Reading an antibody interface on a DRBM domain-containing protein

The surface this antibody covers is a stretch of strands and loops, bordered by helices, on a DRBM domain-containing protein from Thanatephorus cucumeris. It mixes hydrophobic side chains with charged ones. All structures and outcomes here are computer predictions, judged where the two proteins meet, and none is a measurement.

The target sequence is: MVYKTTPGVRRKLHNRYLFHSIELTHPLAQFLSSPSMPSPYKFEDPSDKSYSAQLQECSERHKFVLEQRLITRPENGRDVHKFYFIIDGIPYTQHTATSTSTVKEAKNEAAGFIINSGILKKFTG

The starting antibody Fv is: VH: EVQLVESGGGLVQPGRSLRLSCTTSGFTLSNSVMSWFRQAPGKGLEWVGFIRMNVRNGTAEYAAFVKGRFTISRDDSRSIAYLQMTSLKPEDTAVYYCSRFSSEPFSYDYWGQGTLVTVSS VL: DILMTQTPLSLSVTPGQPASISCKSSQSSLSGNVERLIYWYLQKPGQSPQLLIYENSNRFSGVPERFSGSGSGTDFTLKIRRVEAEDVGVYYCMQIFQPPYTFGQGTKVEIK

A model of the two together, with the target as the first chain:
């Protein structure tokens, strides 16, 4: 077991390099590419923690880049929101959520599709 | 201006290896997914594989025909993506193209000119 | 894997006349909420592919207005309102909504 201890630095920080402003979340994967891997994220009942919150936590734990795309257009006099995630630059439009109510609802639904699809196994080990 | 230039193609014998390079400029490679495509003479386009953004050692996915013989990699500091091909077969004879996936427009918008790989005894 | 089927495979058009190319994706096992992203490329003789239409219906920068894309679900169409001599080549549709990414077989467009 090899310890890399730097005097004066104690970092128990979660890797909070993800920006909640649009489009750009870049964990410092090179810095954290040492051989140890976190245990797979355990997803919970969405009534206890929303799908979108869980997906964000999963991305922070496993250091994948999570981005989102929103398309809003009028249909029949109402805004229709279409929302999907982009993981490490790959769009997952097969998991698009469509909502006539809110962007937040569309985001949470799209996160649920991602979580329940099993695709995150490629990113969590 | 966005440019992609493929190089490294040539004539090789079956069973040999070849590394193709995709030299890029006019954009930040580290922000892009890169795909390789190919086109056998007189045939249609075929996706070879992609490499994700350079996180967690830049994971890649491949078409089924690759069967572990090809490896996509990237060197973002030099703005180069690579296609390492091993165990080459005559069926791999094609012009090989690289292209970036752009978020604006949301597409594989620019392609290189291609490099010809001919696998023949 | 998603199969993309183009029809026709060859098209001979009188200059100034319209052309229409169909691209159909195989039945997805996914729900009806799937957003299918398909793309149209033109490969002119001796050239690499060039993007015409992205995300089903958006023209790429510099693409003439005579080109339009439409469609949803499994059925997509590229139309050229008035074919010009410079439009000859092979047209491909490509899907990127599900890896492995796949192309149609191509439609060769010629001027008669």
């Amino acid at each position: 077991m090899v310890y890399k201890t730097t005097p004066g630095v104690r970092r128990k920080l979660h890797n909070r390099y993800l920006f909640h402003s649009i489009e750009l979340t870049h964990p410092l994967a090179q810095f954290l590419s040492s051989p140890s891997m976190p245990s797979p994220y355990k997803f919970e009942d969405p009534s206890d923690k929303s799908y979108s919150a869980q997906l964000q936590e999963c991305s922070e734990r496993h250091k994948f880049v999570l981005e989102q795309r929103l398309i809003t257009r009028p249909e029949n006099g109402r805004d229709v929101h279409k929302f999907y995630f982009i993981i490490d630059g790959i769009p997952y439009t097969q998991h698009t959520a469509t909502s006539t109510s809110t962007v937040k609802e569309a985001k949470n639904e799209a996160a649920g599709f991602i979580i329940n699809s099993g695709i995150l196994k490629k990113f969590t080990g | 201006e966005v440019q992609l230039v493929e190089s490294g193609g040539g004539l090789v014998q079956p069973g040999r290896s070849l590394r193709l390079s995709c030299t890029t400029s006019g954009f930040t490679l580290s922000n892009s997914v890169m795909s390789w495509f190919r086109q056998a003479p007189g045939k249609g386009l075929e996706w070879v594989g992609f490499i994700r953004m350079n996180v967690r050692n830049g994971t890649a996915e491949y078409a089924a025909f690759v069967k572990g013989r090809f490896t996509i990699s990237r060197d973002d500091s030099r703005s180069i993506a690579y296609l390492q091909m091993t165990s080459l077969k005559p069926e791999d004879t094609a012009v090989y193209y690289c292209s970036r996936f752009s978020s604006e427009p949301f597409s594989y918008d620019y392609w290189g000119q291609g490099t010809l790989v001919t696998v023949s005894s | 894997d998603i199969l993309m089927t183009q029809t026709p495979l060859s098209l001979s058009v009188t200059p100034g006349q319209p052309a229409s190319i169909s691209c159909k994706s195989s039945q997805s096992s996914l729900s009806g909420n799937v957003e299918r992203l398909i793309y149209w490329y033109l490969q002119k003789p001796g050239q690499s592919p060039q993007l015409l239409i992205y995300e089903n219906s958006n023209r790429f920068s510099g693409v003439p207005e005579r080109f339009s894309g439409s469609g949803s679900g499994t059925d997509f169409t590229l139309k050229i309102r008035r074919v010009e001599a410079e439009d000859v080549g092979v047209y491909y549709c490509m899907q990127i909504f599900q890896p492995p990414y796949t192309f149609g077989q191509g439609t060769k467009v010629e001027i008669k």

Numbering runs sequentially along each chain. Antibody residues carry VH or VL, and residues without a prefix belong to the target. At the outset, VH gathers around the loop containing D88, G89 and I90, while VL lies against T93 and Q94 and pairs acids with R69 and K82. Each mutant is built on, and compared with, the current lead, which is initially the starting design.

How does VL S31R, in CDR-L1, affect the predicted bound state? It stabilises it, and this mutant becomes the current lead. The serine has no lasting contact, whereas the arginine hydrogen bonds to the backbone of Q94 and T96 and rests against F113. Its length and hydrogen bond donors probably let it reach surface that serine cannot. The pose also moves, bringing VL E35 against I71 and VH N54 against D88 while VH V55 leaves V65.

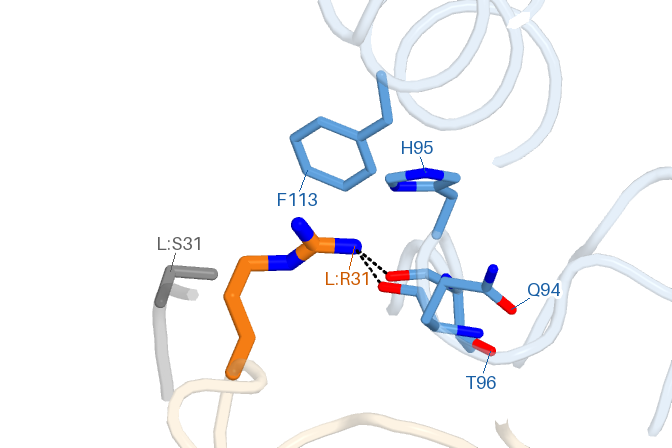
VL S31R beside target Q94, H95, T96 and F113, with the old side chain gray, the new one orange and target residues blue. In every panel, a dashed line is a polar contact in that particular model; a bond that most other predictions lack is treated as absent in the text.

Is VH V33I, in CDR-H1, predicted to bind worse than the current lead? Yes, far worse, so valine stays. It sits against G89 and I90, and with isoleucine the complex cannot be placed reliably. One extra carbon may be too much where the target loop comes so close.

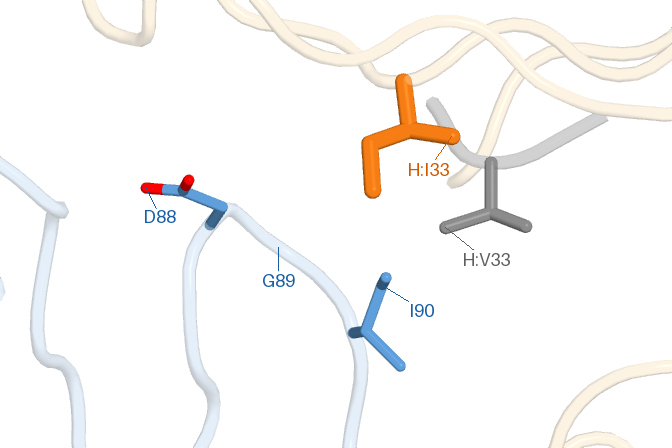
VH V33I with target D88, G89 and I90.

Is predicted binding stronger or weaker with VH R56Y, in CDR-H2? Much weaker, and the swap is dropped. In the current lead the arginine only grazes H62 and K63, yet tyrosine leaves no dependable pose. Such light contacts do not explain the loss, though a rigid, neutral ring may suit this spot less than a flexible, charged chain.

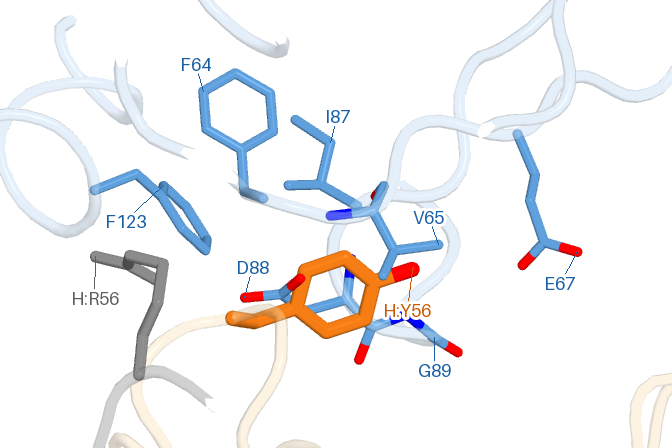
VH R56Y laid onto the earlier design's pose, near target F64, V65, D88 and F123.

What does VL E55D, in CDR-L2, do to the modelled bound state? It stabilises it, giving a new lead. Glutamate forms a salt bridge with R69 and a hydrogen bond to Y84, and aspartate keeps only the bridge. A shorter acid may hold that charge pair with less flexibility to lose, but the contacts alone do not account for the gain.

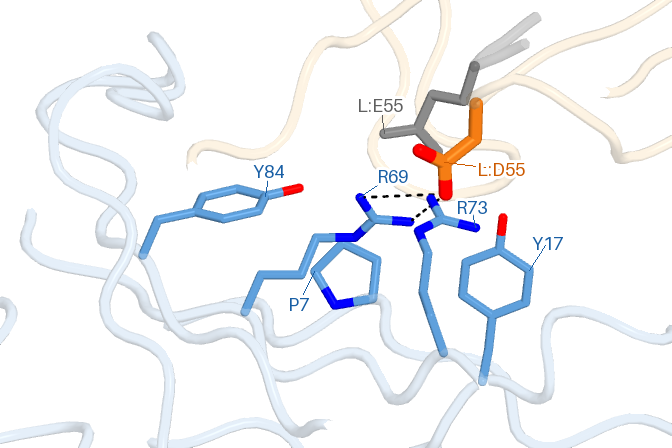
VL E55D with target R69, R73 and Y84.

Should we expect VH V55Y with VH F101P to bind worse? Yes, and neither is kept. VH position 55, in CDR-H2, has no regular contact before or after, and proline in CDR-H3 gives up the phenylalanine's faint touch on G89. The pose shifts: VH F106 leaves R69 and I86, and VL R31 trades its hydrogen bond to T96 for one to H95. The harm seems indirect and cannot be assigned to either swap.

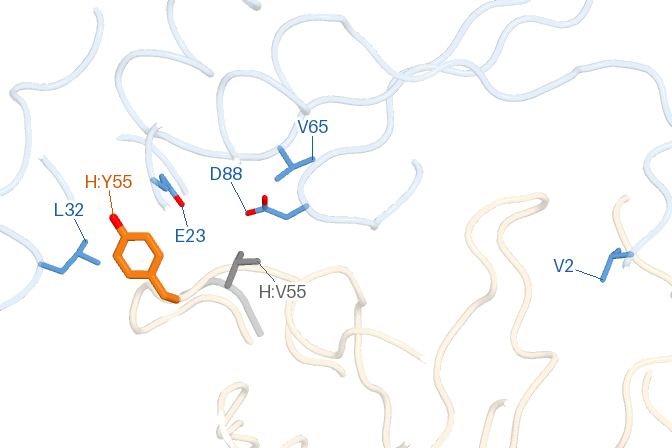
VH V55Y with target V65 and D88.

Stronger or weaker: what is predicted for VH F101R with VL Y101M? Far weaker, so the lead is unchanged. The original rings, in CDR-H3 and CDR-L3, merely brush G89 and I90 respectively, but the mutant has no trustworthy pose. Either ring might support the antibody's own loops, a role that target contacts would not reveal.

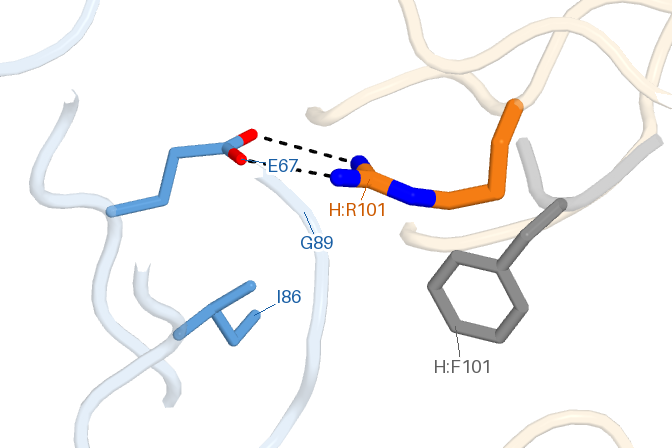
VH F101R with target E67, I86 and G89.

How does the computed bound state respond to VL E35V with VL N58V? It is destabilised, and both are discarded. In CDR-L1, valine retains the glutamate's packing on I71, K82, Y84 and T93 and its backbone hydrogen bonds, but cannot form its salt bridges with R73 and K82. VL position 58, in CDR-L2, has no settled contact either way. Lost charge pairing is the likeliest cause, although it is not tested alone.

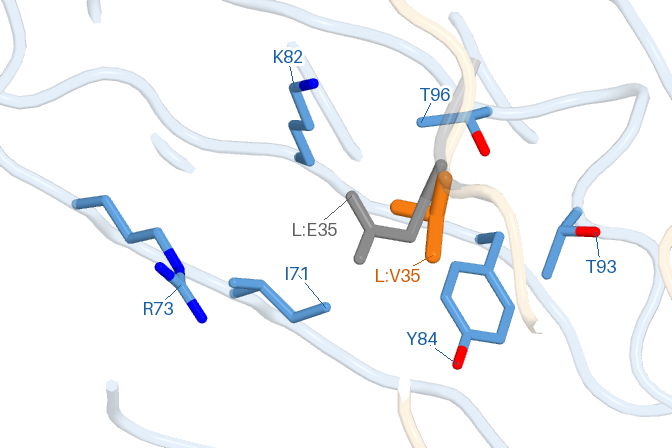
VL E35V with target I71, R73, K82, Y84, T93 and T96.

Does VL L37Y with VL N58K bind worse in the prediction? Yes, by a wide margin, and the lead stands. The CDR-L1 leucine nestles against P91 and T93, the asparagine holds nothing steadily, and the mutant cannot be positioned with confidence. Tyrosine may crowd the leucine's site, or lysine may be unwelcome near a basic patch of the target.

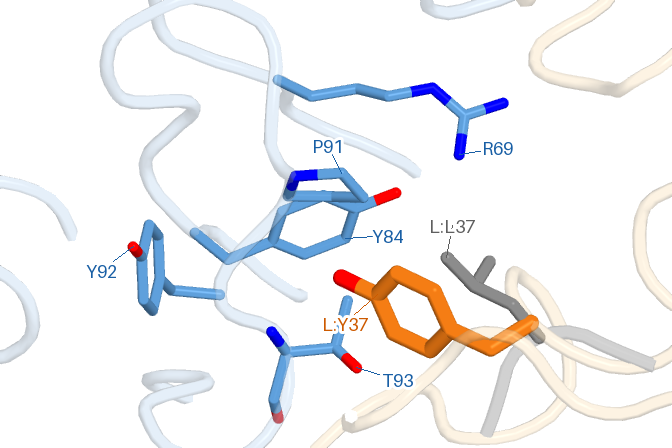
VL L37Y laid onto the earlier design's pose, near target Y84, P91, Y92 and T93.

Which word fits the expected binding of VH F101H with VL Y101R, stronger or weaker? Weaker, and greatly so, which rules the pair out. The light touches on G89 and I90 again give way to an uncertain pose. More polar residues may sit badly beside this hydrophobic loop, but with both positions changed we cannot tell which matters.

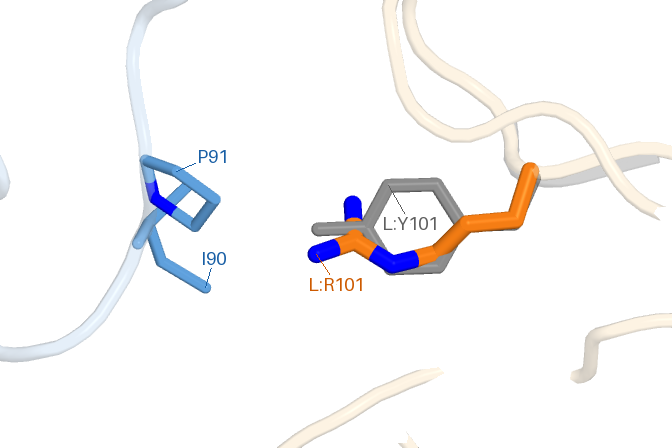
VL Y101R laid onto the earlier design's pose, near target I90 and P91.

What is the predicted impact of VH F106L with VL R31H on the bound state? It is essentially unaltered, and the current lead stays. In CDR-H3, leucine keeps the phenylalanine's contacts with R69, Y84 and I86 but loses P91. Histidine still lies on F113, and now packs and hydrogen bonds with H95 in place of the arginine's bond to T96. As the pose adjusts, VH F101 reaches P91 and the VH S103 backbone bonds to R69, while VL E35 leaves Y84 and T93. Gains and losses appear to cancel.

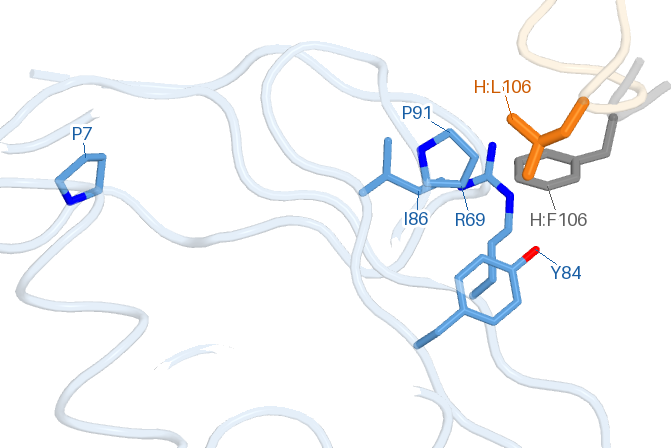
VH F106L with target R69, Y84, I86 and P91.

Is VH M53I with VH F106G a worse binder in the model? No, it is better, and both swaps enter the lead. In CDR-H2, isoleucine preserves the methionine's packing on D88 and G89 and its backbone hydrogen bond with D88. Glycine surrenders the ring's broad contact, only skimming R69 and Y84. In the shifted pose, however, the backbones of VH S103 and VH P105 bond to R69, and VH F101 meets P91. Removing bulk may let CDR-H3 settle closer, offsetting the loss of the VL E35 bridge to R73 and the VL R31 bond to T96. Neither swap can claim the gain alone.

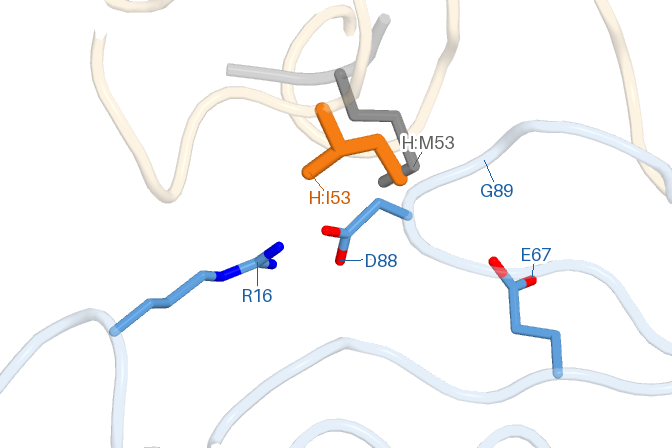
VH M53I with target E67, D88 and G89.

Does VL I96L, in CDR-L3, make predicted binding stronger or weaker? Neither; it is about equal, and isoleucine remains. Leucine keeps the backbone hydrogen bond to T93 but loses the packing on P91, while VH F101 picks up I86. A main-chain bond can survive a change in branching, which may explain the tolerance.

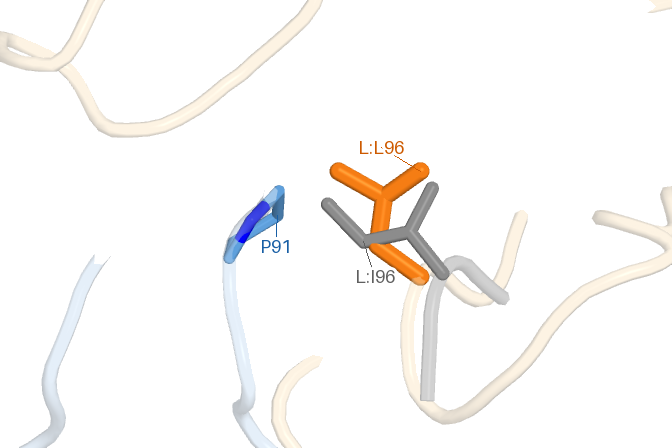
VL I96L with target P91.

Where does VH F50L with VL V34T leave the modelled bound state? Destabilised, so both are set aside. In CDR-H2, leucine still meets I90, and in CDR-L1, threonine still meets Q94, just as the old residues do. What disappears is the salt bridge from framework residue VH E61 to K122. That loss may contribute, as may thinner cover over I90.

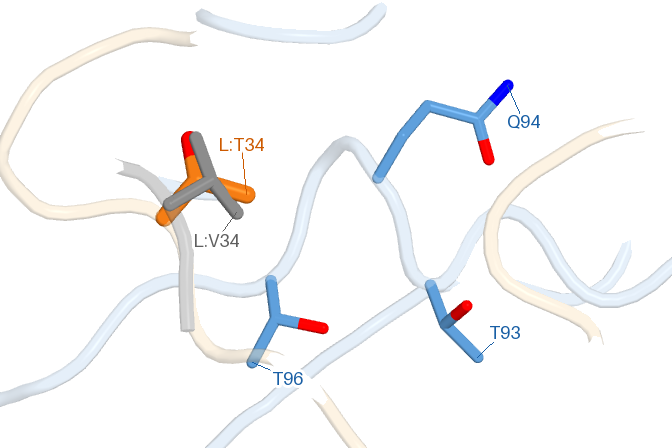
VL V34T with target T93, Q94 and T96.

Is VL V34S with VL N58S expected to bind worse than the current lead? No, better, and the pair is adopted. Serine at VL 34 eases away from Q94, which valine presses against. Serine at VL 58 hydrogen bonds to R73, where asparagine only brushes R73 and V2. VH R56 also gains a salt bridge with D88. A small hydroxyl plausibly suits R73 better than the valine or lysine tried earlier, though all three come with a second swap.

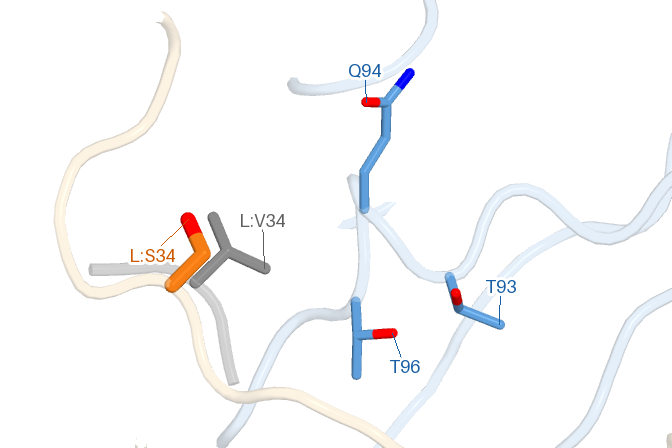
VL V34S with target T93, Q94 and T96.

Would you call computed binding stronger or weaker after VH N57R, in CDR-H2? Neither; it is comparable, and the swap is not kept. Neither side chain engages the target consistently. Next door, VH R56 loses its bridge to D88 and its bond to the F123 backbone, and VH V55 leaves V65. The contacts do not show why these losses cost so little.

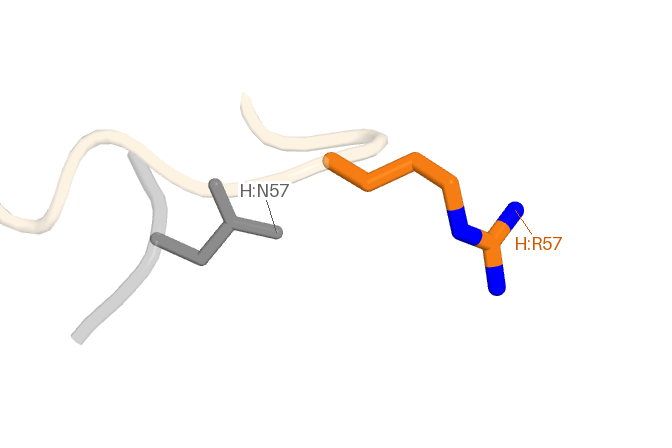
VH N57R, with the old binder laid onto the new pose and no target residue close enough to draw.

How would you describe the effect of VH V33A with VH P105D on the predicted bound state? It is stabilised, and this mutant takes the lead. Alanine still packs on G89 and I90, and in CDR-H3 aspartate touches R69 as lightly as proline does. VH F101 gains I86, while VH E104 loses a salt bridge with R69. The result fits the idea of limited room at VH 33 raised by isoleucine, but the aspartate could also contribute.

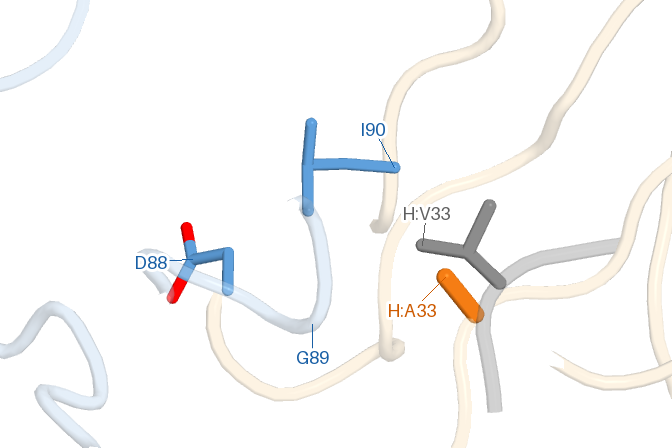
VH V33A with target D88, G89 and I90.

That mutant is the best overall, with a confidently modelled interface and far better predicted binding than the start. It carries V33A, M53I, P105D and F106G in VH, and S31R, V34S, E55D and N58S in VL.

Its sequence is: VH: EVQLVESGGGLVQPGRSLRLSCTTSGFTLSNSAMSWFRQAPGKGLEWVGFIRINVRNGTAEYAAFVKGRFTISRDDSRSIAYLQMTSLKPEDTAVYYCSRFSSEDGSYDYWGQGTLVTVSS VL: DILMTQTPLSLSVTPGQPASISCKSSQSSLRGNSERLIYWYLQKPGQSPQLLIYDNSSRFSGVPERFSGSGSGTDFTLKIRRVEAEDVGVYYCMQIFQPPYTFGQGTKVEIK

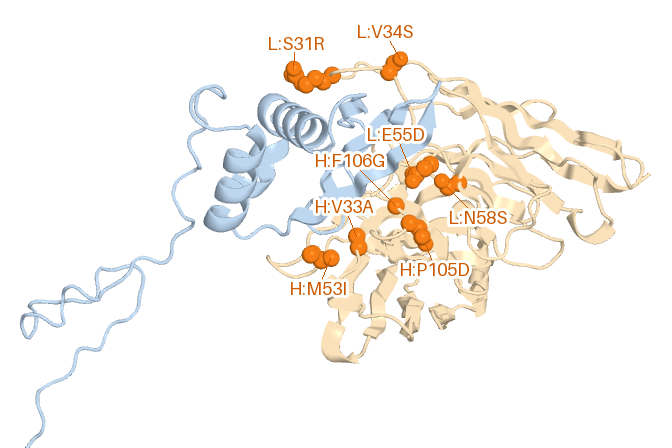
The whole final complex, with the target pale blue, the binder pale orange and side chains that differ from the start as orange spheres.

So what does this target want? Around I86 to P91, the predictions favor close hydrophobic cover: a small residue at VH 33, rings at VH 50 and VH 101, and an aliphatic residue at VH 53 whose backbone bonds to D88. They also favor keeping VL L37 against I71, Y84 and T93, and a long arginine at VL 31 reaching F113.

For the charged residues, the predictions favor matching partners: VL D55 for R69, VL E35 for K82, VH E61 for K122 and VH R56 for D88. Serines at VL 57 and VL 58 hydrogen bond to R73, and the best design has glycine at VH 106, with the CDR-H3 backbone bonding to R69.

The predictions argue against extra bulk at VH 33 and tyrosine at VH 56. Less certainly, because the swaps come in pairs, they discourage enlarging VL L37, shrinking VH F50, removing the acid at VL 35, or replacing the rings at VH 101 and VL 101, however lightly those rings seem to touch the target.